Designing a minibinder against an isochorismatase-like protein

The target is an isochorismatase-like domain-containing protein from Alcaligenaceae: MRIQFDKAALLIVDVQDSLLPYIHQAEQMHAKVLWLCKLAEYLKLPTVISEHCVDKIGGTNQAVSAAAAGAQVFQKRSFSAVRDGLVERTLLKDKAHVIVCGMESHVCVLQTCLDLLAKGKTVYLVRDAVSSRKRSNIKLAMARLRQAGAIVVSTEMVAFELMASADHPSFSSVLKQLIK

The starting binder has 70 residues: GVNVSPETEADLREALRRFRAGVERGASPLDEDLNDAFWFVIRKLAAGQVPDELAAEFRALVRRQLRQHQ

Predicted complex (target, then binder):
């Protein structure tokens, strides 16, 4: 199924400052997360940020927080954000399509996505905007999530599916600023 | 303070020793020994299983490494 804007929200999982340097290809993943934040701002796409054990680990990366300043912040202690009430306690309760990025692919991203699927959500996993500390775990998480029914997409696929048409009011801005 | 078993504290002190050594020699955050030590400590920290003294040392080392890469 294609992403439908009126049913969709962005979920940014645990992109926390203290963890970022210890992630495989952190700079590339971070750039793509920021890319999605800018896209969501252009399109007015609802956004949720999850934070894991914030009292011990610290908060979301400052650039991500600034780029997604209107996002609803959800703090959790479980690896799955859904186990701690992500769906019931955020705007996600009203969204059928969840676009997922962040880290770690094989821990919090994996378990959150599996639980979103179990709740009947359509999950769009943004492959170029997820990572883990080791590349092998990224690959295993992708395989596991595909088998479970997640739809693996790129950041550009998200943009074009949300806009749906060259007539979209933001189309020229998105092409110029984000896609080049 | 957090009280942990002597075995747990010994494991934490060893992981911190390895992490500190990696930071001091300028090892990459992705260097296998440094990275394994980081993730061992961060998961214990998240679980509330790191005594305050060791947690403070760990956080200082992480901040030092982040400044080196900004």

The binder rests mainly on its second helix, where Phe38 and Trp39 meet target Leu19 and Tyr22. Its first helix, the following loop and its third helix also reach Tyr22, while charged residues pair with target Glu104 and Arg133. All structures and outcomes here are computed rather than measured, and may be mistaken.

Substitutions always refer to the binder, and each candidate is built from and compared with the incumbent, the best design so far.

1. What does L45D do in helix 2, where leucine lies against target Lys56? Result: it is predicted to strengthen binding and becomes the incumbent. Asp45 only grazes Lys56. Binder Asp36 gains a salt bridge to target Lys134, while binder Arg59 loses its hydrogen bond to the Lys56 backbone. A negative charge near lysine may help, though no direct pair forms.

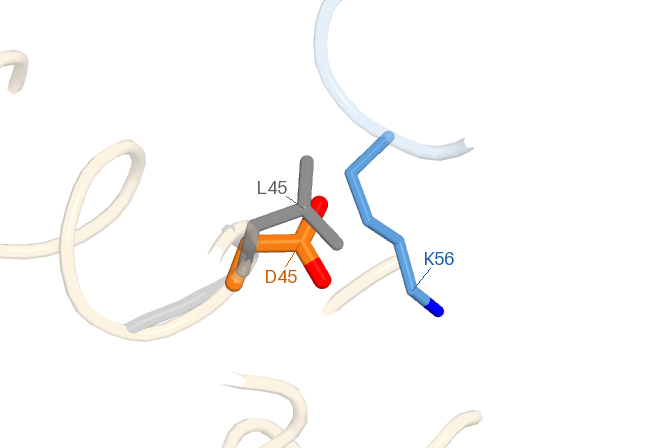
L45D beside target Lys56, with the old side chain gray, the new one orange and target residues blue. Throughout, dashed lines are the polar contacts of just the one model drawn; the discussion ignores those that don't recur across predictions.

2. How does L34F+D36W fare, given that Leu34 touches target Tyr22 and Asp36 pairs with target Arg133 and Lys134? Result: the pair is predicted to be severely damaging. No reliable binding pose emerges. Lost salt bridges or added bulk could be responsible.

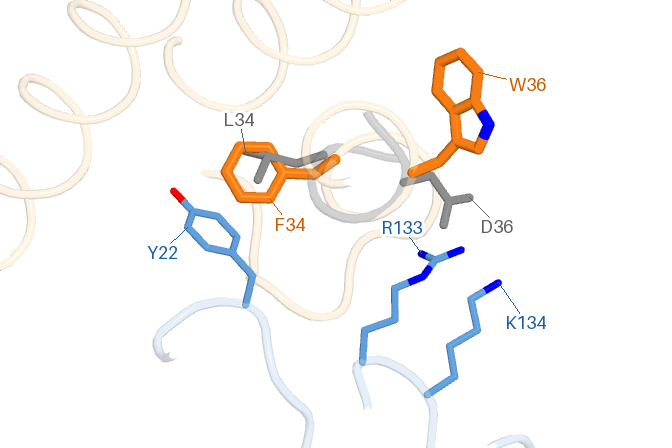
L34F+D36W overlaid on the incumbent's pose, with target Tyr22, Arg133 and Lys134.

3. What about L30M+I42L, where the loop's Leu30 contacts target Tyr22 and Ile42 contacts target Leu19? Result: both together are predicted to be tolerated, and the incumbent stays. Met30 reaches Tyr22 and Ile23, and Leu42 still meets Leu19, although the bridge to target Lys134 goes. Similar hydrophobic side chains seem to do similar work here.

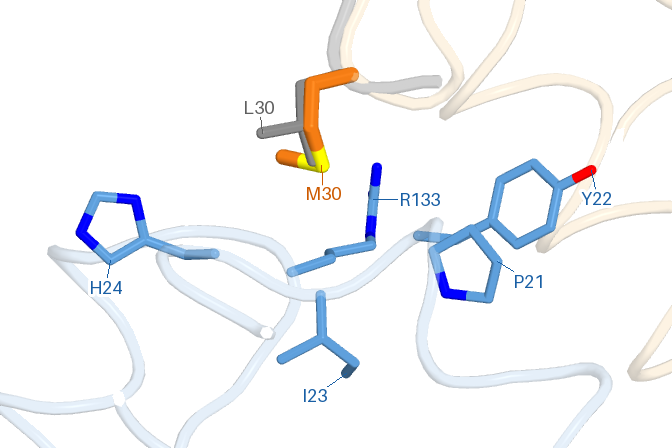
L30M beside target Pro21, Tyr22 and Ile23.

4. What happens with F19S+L30R, when binder Phe19 brushes target Tyr22 and Leu30 rests against it? Result: binding is predicted to weaken greatly. The model cannot place the binder with confidence. Serine may remove support within the binder's fold, or arginine may suit this surface poorly.

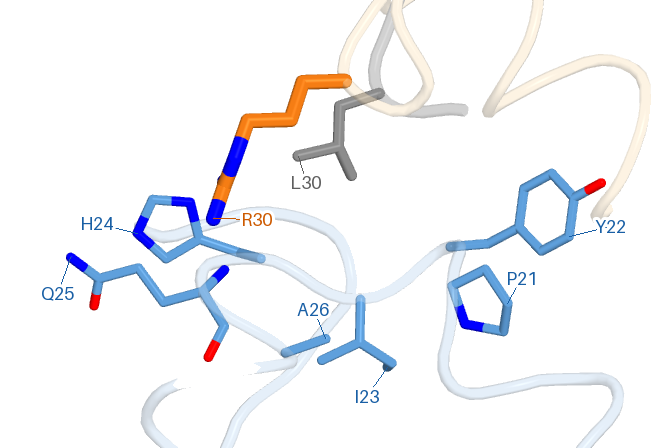
L30R overlaid on the incumbent's pose, near target Pro21, Tyr22 and Ile23.

5. How does W39Y+D45Y compare? Trp39 touches target Leu19, Tyr22, Ile23, Glu104 and Arg133 and hydrogen-bonds to the Tyr22 backbone, while Asp45 skims target Lys56. Result: this candidate is predicted to destabilize the complex. Tyr45 leans on Lys56, but Tyr39 loses Leu19, Ile23 and the hydrogen bond. Tryptophan's larger ring and its NH donor probably fit better, though neither substitution is tested alone.

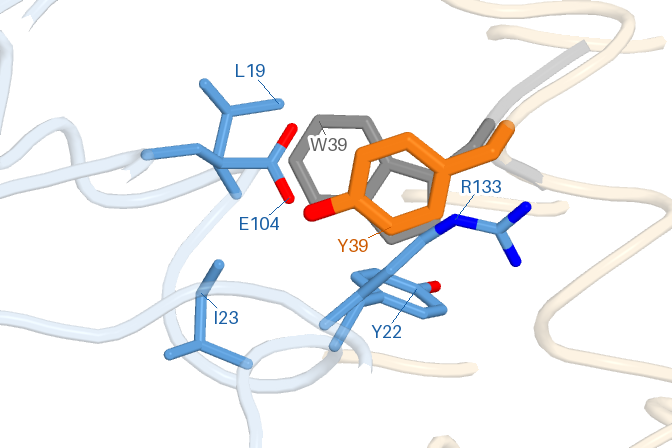
W39Y among target Leu19, Tyr22, Ile23, Glu104 and Arg133.

6. What comes of R43Y+A55E? Arg43 pairs with target Glu104 but sits near the like-charged Arg133, and Ala55 in helix 3 has no steady target contact. Result: the combination is predicted to be advantageous and joins Asp45 in the incumbent. Tyr43 meets target Phe79 and hydrogen-bonds to Glu104. Glu55 forms a salt bridge with target Lys56, and binder Arg59 regains its bond to that residue's backbone. Less repulsion and the new charge pair could each contribute.

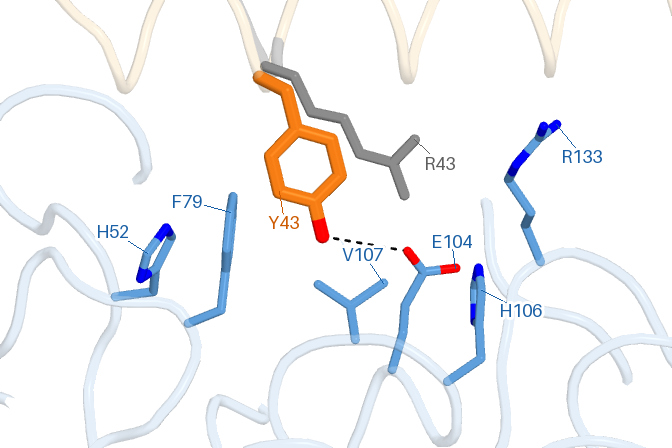
R43Y near target Phe79, Glu104 and Arg133.

7. What is the effect of L30Q+A46Y? Leu30 now touches target Tyr22 and Ile23, while Ala46 sits against target Cys53 and hydrogen-bonds through its backbone to target Arg77. Result: the substitutions are predicted to weaken binding. Gln30 bonds to the backbone of target Pro21 and Ile23. Tyr46 trades alanine's contacts for target His52, Ile57 and Phe79, and binder Tyr43 loses Phe79, which suggests crowding.

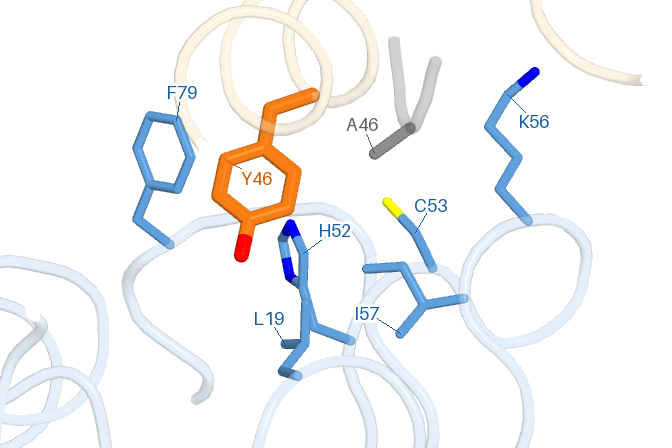
A46Y among target His52, Cys53, Ile57 and Phe79.

8. And L30Q alone, replacing the leucine against target Tyr22 and Ile23? Result: it is predicted to be tolerated, leaving the incumbent in place. Glutamine's amide again bonds to the Pro21 and Ile23 backbone, apparently an even trade for hydrophobic contact. This points to Tyr46 as the previous candidate's problem.

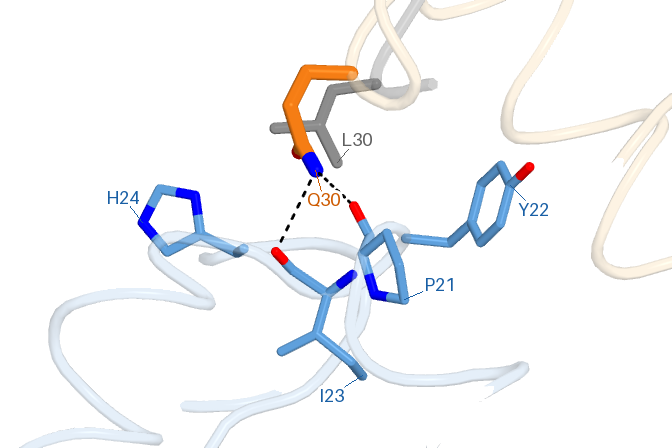
L30Q beside target Pro21, Tyr22 and Ile23.

9. Where does L30V+D45N lead, with Leu30 on target Tyr22 and Ile23 and Asp45 now against target Lys56? Result: predicted binding is essentially unchanged, so neither is kept. The shorter Val30 only skims target Pro21, Tyr22 and Ile23, and Asn45 stays against Lys56. The charge at 45 may be dispensable with Glu55 present.

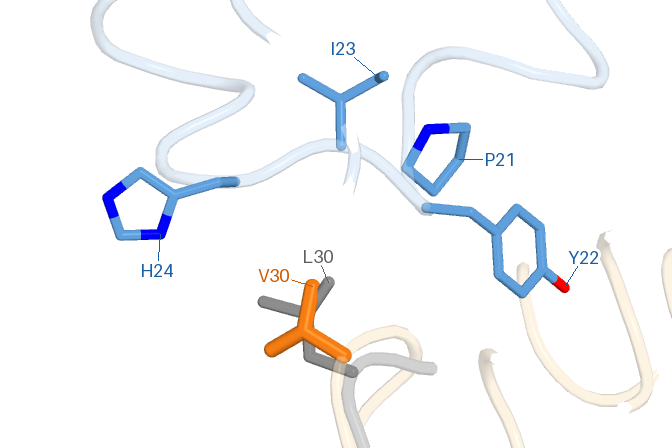
L30V near target Pro21, Tyr22 and Ile23.

10. How about E32K+D36E, where Glu32 grazes target Lys134 and Asp36 bridges to target Arg133 and Lys134? Result: the pair is predicted to be damaging. Lys32 finds no steady partner, Glu36 makes neither bridge, and a hydrogen bond from binder Asn35 to Arg133 disappears. The longer acid may be misplaced, or the added lysine may be repelled by this basic patch.

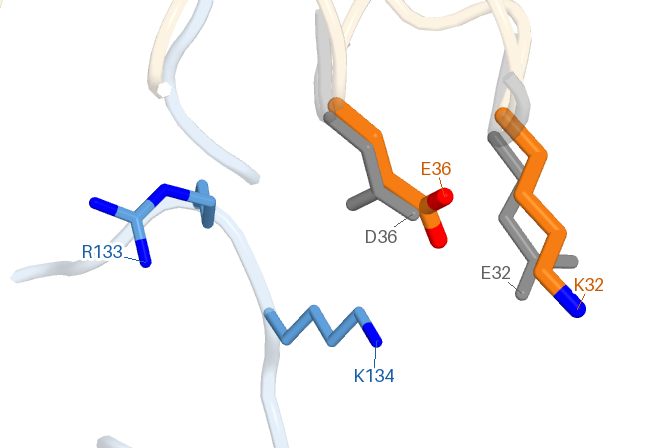
E32K+D36E beside target Arg133 and Lys134.

11. What follows from F19L+F38L, when both phenylalanines touch target Tyr22 and Phe38 also meets target Leu19? Result: the complex is predicted to be greatly destabilized. No dependable pose is found. Leucine is hydrophobic too, so ring size and shape probably matter at one or both positions.

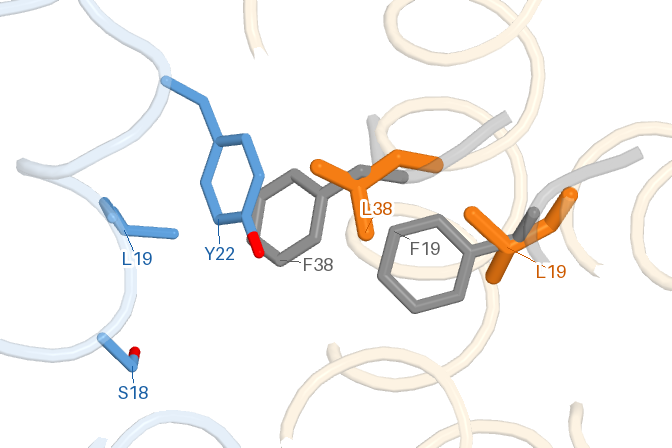
F19L+F38L near target Ser18, Leu19 and Tyr22.

12. What does R59H do to the arginine that hydrogen-bonds to the backbone of target Lys56? Result: it is predicted to weaken binding. His59 makes only glancing contact, and binder Asn35 again loses its bond to target Arg133. Histidine is probably too short to take over arginine's role.

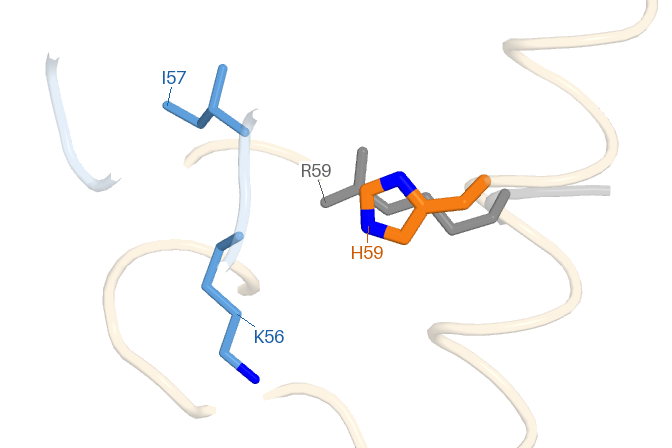
R59H beside target Lys56 and Ile57.

13. How does L30Q+D45L fare, with Leu30 against target Tyr22 and Ile23 and Asp45 against target Lys56? Result: this candidate is predicted to stabilize the complex and becomes the incumbent. Gln30 bonds to the backbone of target Pro21 and Ile23, and the restored Leu45 lies along Lys56. Since L30Q alone was neutral, leucine is the likelier cause, despite the first candidate's outcome. With Glu55 now supplying the charge, covering lysine's hydrocarbon stem may be more useful.

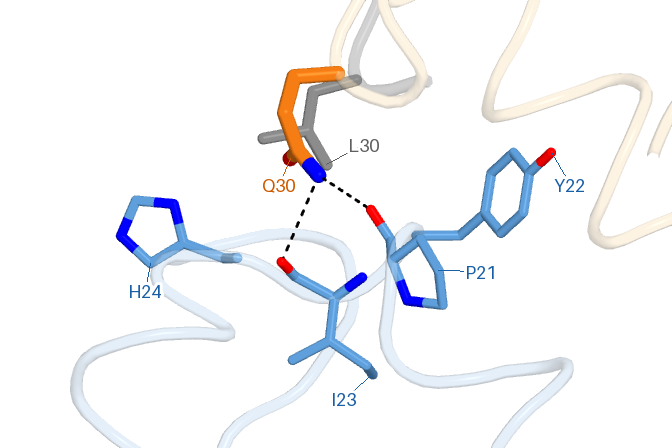
L30Q with target Pro21, Tyr22 and Ile23.

14. What about Q30L, exchanging the glutamine bonded to the backbone of target Pro21 and Ile23? Result: the reversal is predicted to be tolerated, and the incumbent keeps Gln30. Leucine returns to target Tyr22 and Ile23, supporting the idea that the previous gain comes mostly from Leu45.

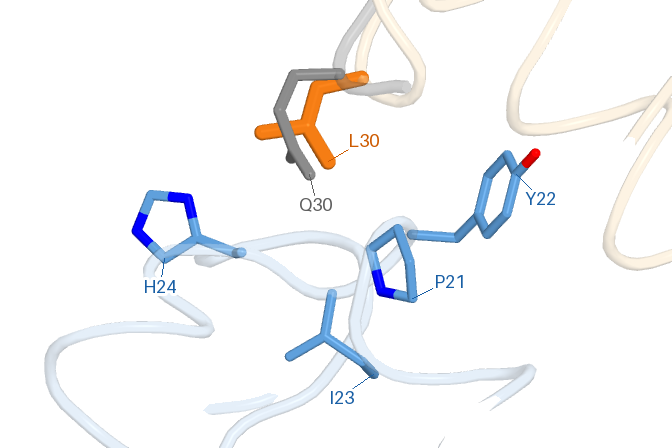
Q30L with target Pro21, Tyr22 and Ile23.

15. What happens with Y43H+L66I, where Tyr43 engages target Phe79 and Glu104 and Leu66 touches target Pro21? Result: the pair is predicted to leave binding about the same and is not adopted. Ile66 still meets Pro21, but His43 has no steady target contact. The contacts do not explain the lack of a penalty, though tyrosine appears replaceable.

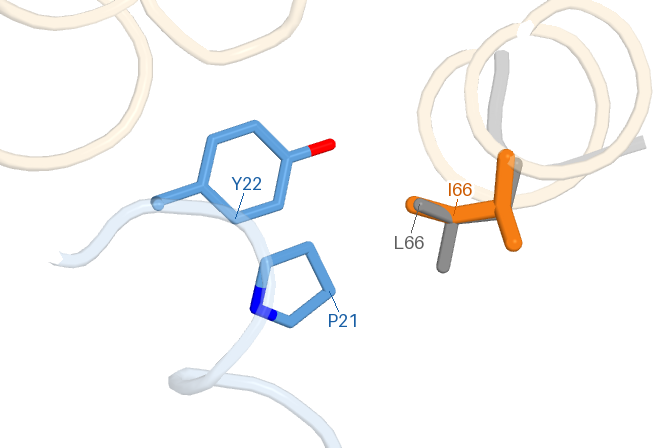
L66I beside target Pro21 and Tyr22.

The best design is candidate 13, which differs from the start by L30Q+R43Y+A55E and is predicted to bind far better, with a confidently modelled interface: GVNVSPETEADLREALRRFRAGVERGASPQDEDLNDAFWFVIYKLAAGQVPDELEAEFRALVRRQLRQHQ

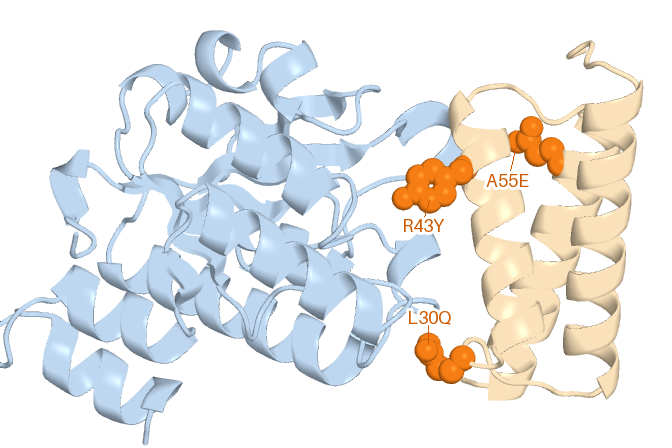
The whole final complex, with the target pale blue, the binder pale orange and side chains that differ from the start as orange spheres.

The predictions favor a binder that surrounds target Tyr22 and neighboring Leu19 with hydrophobic side chains, notably Phe38 and Trp39, and hydrogen-bonds to the exposed target backbone there. They favor Asp36 facing target Arg133 and Lys134, and a small residue at 46 beside target Cys53. Target Lys56 is best served by three binder residues: Leu45 along its side, Glu55 at its charge and Arg59 at its backbone. Binder position 30 accepts leucine, methionine, valine or glutamine, and position 43 accepts tyrosine or histidine.

The predictions disfavor bulk at binder position 46 and histidine at 59. They also caution against shrinking the binder's aromatic residues at 19, 38 and 39 or disturbing its acids at 32 and 36, although those warnings all come from paired substitutions.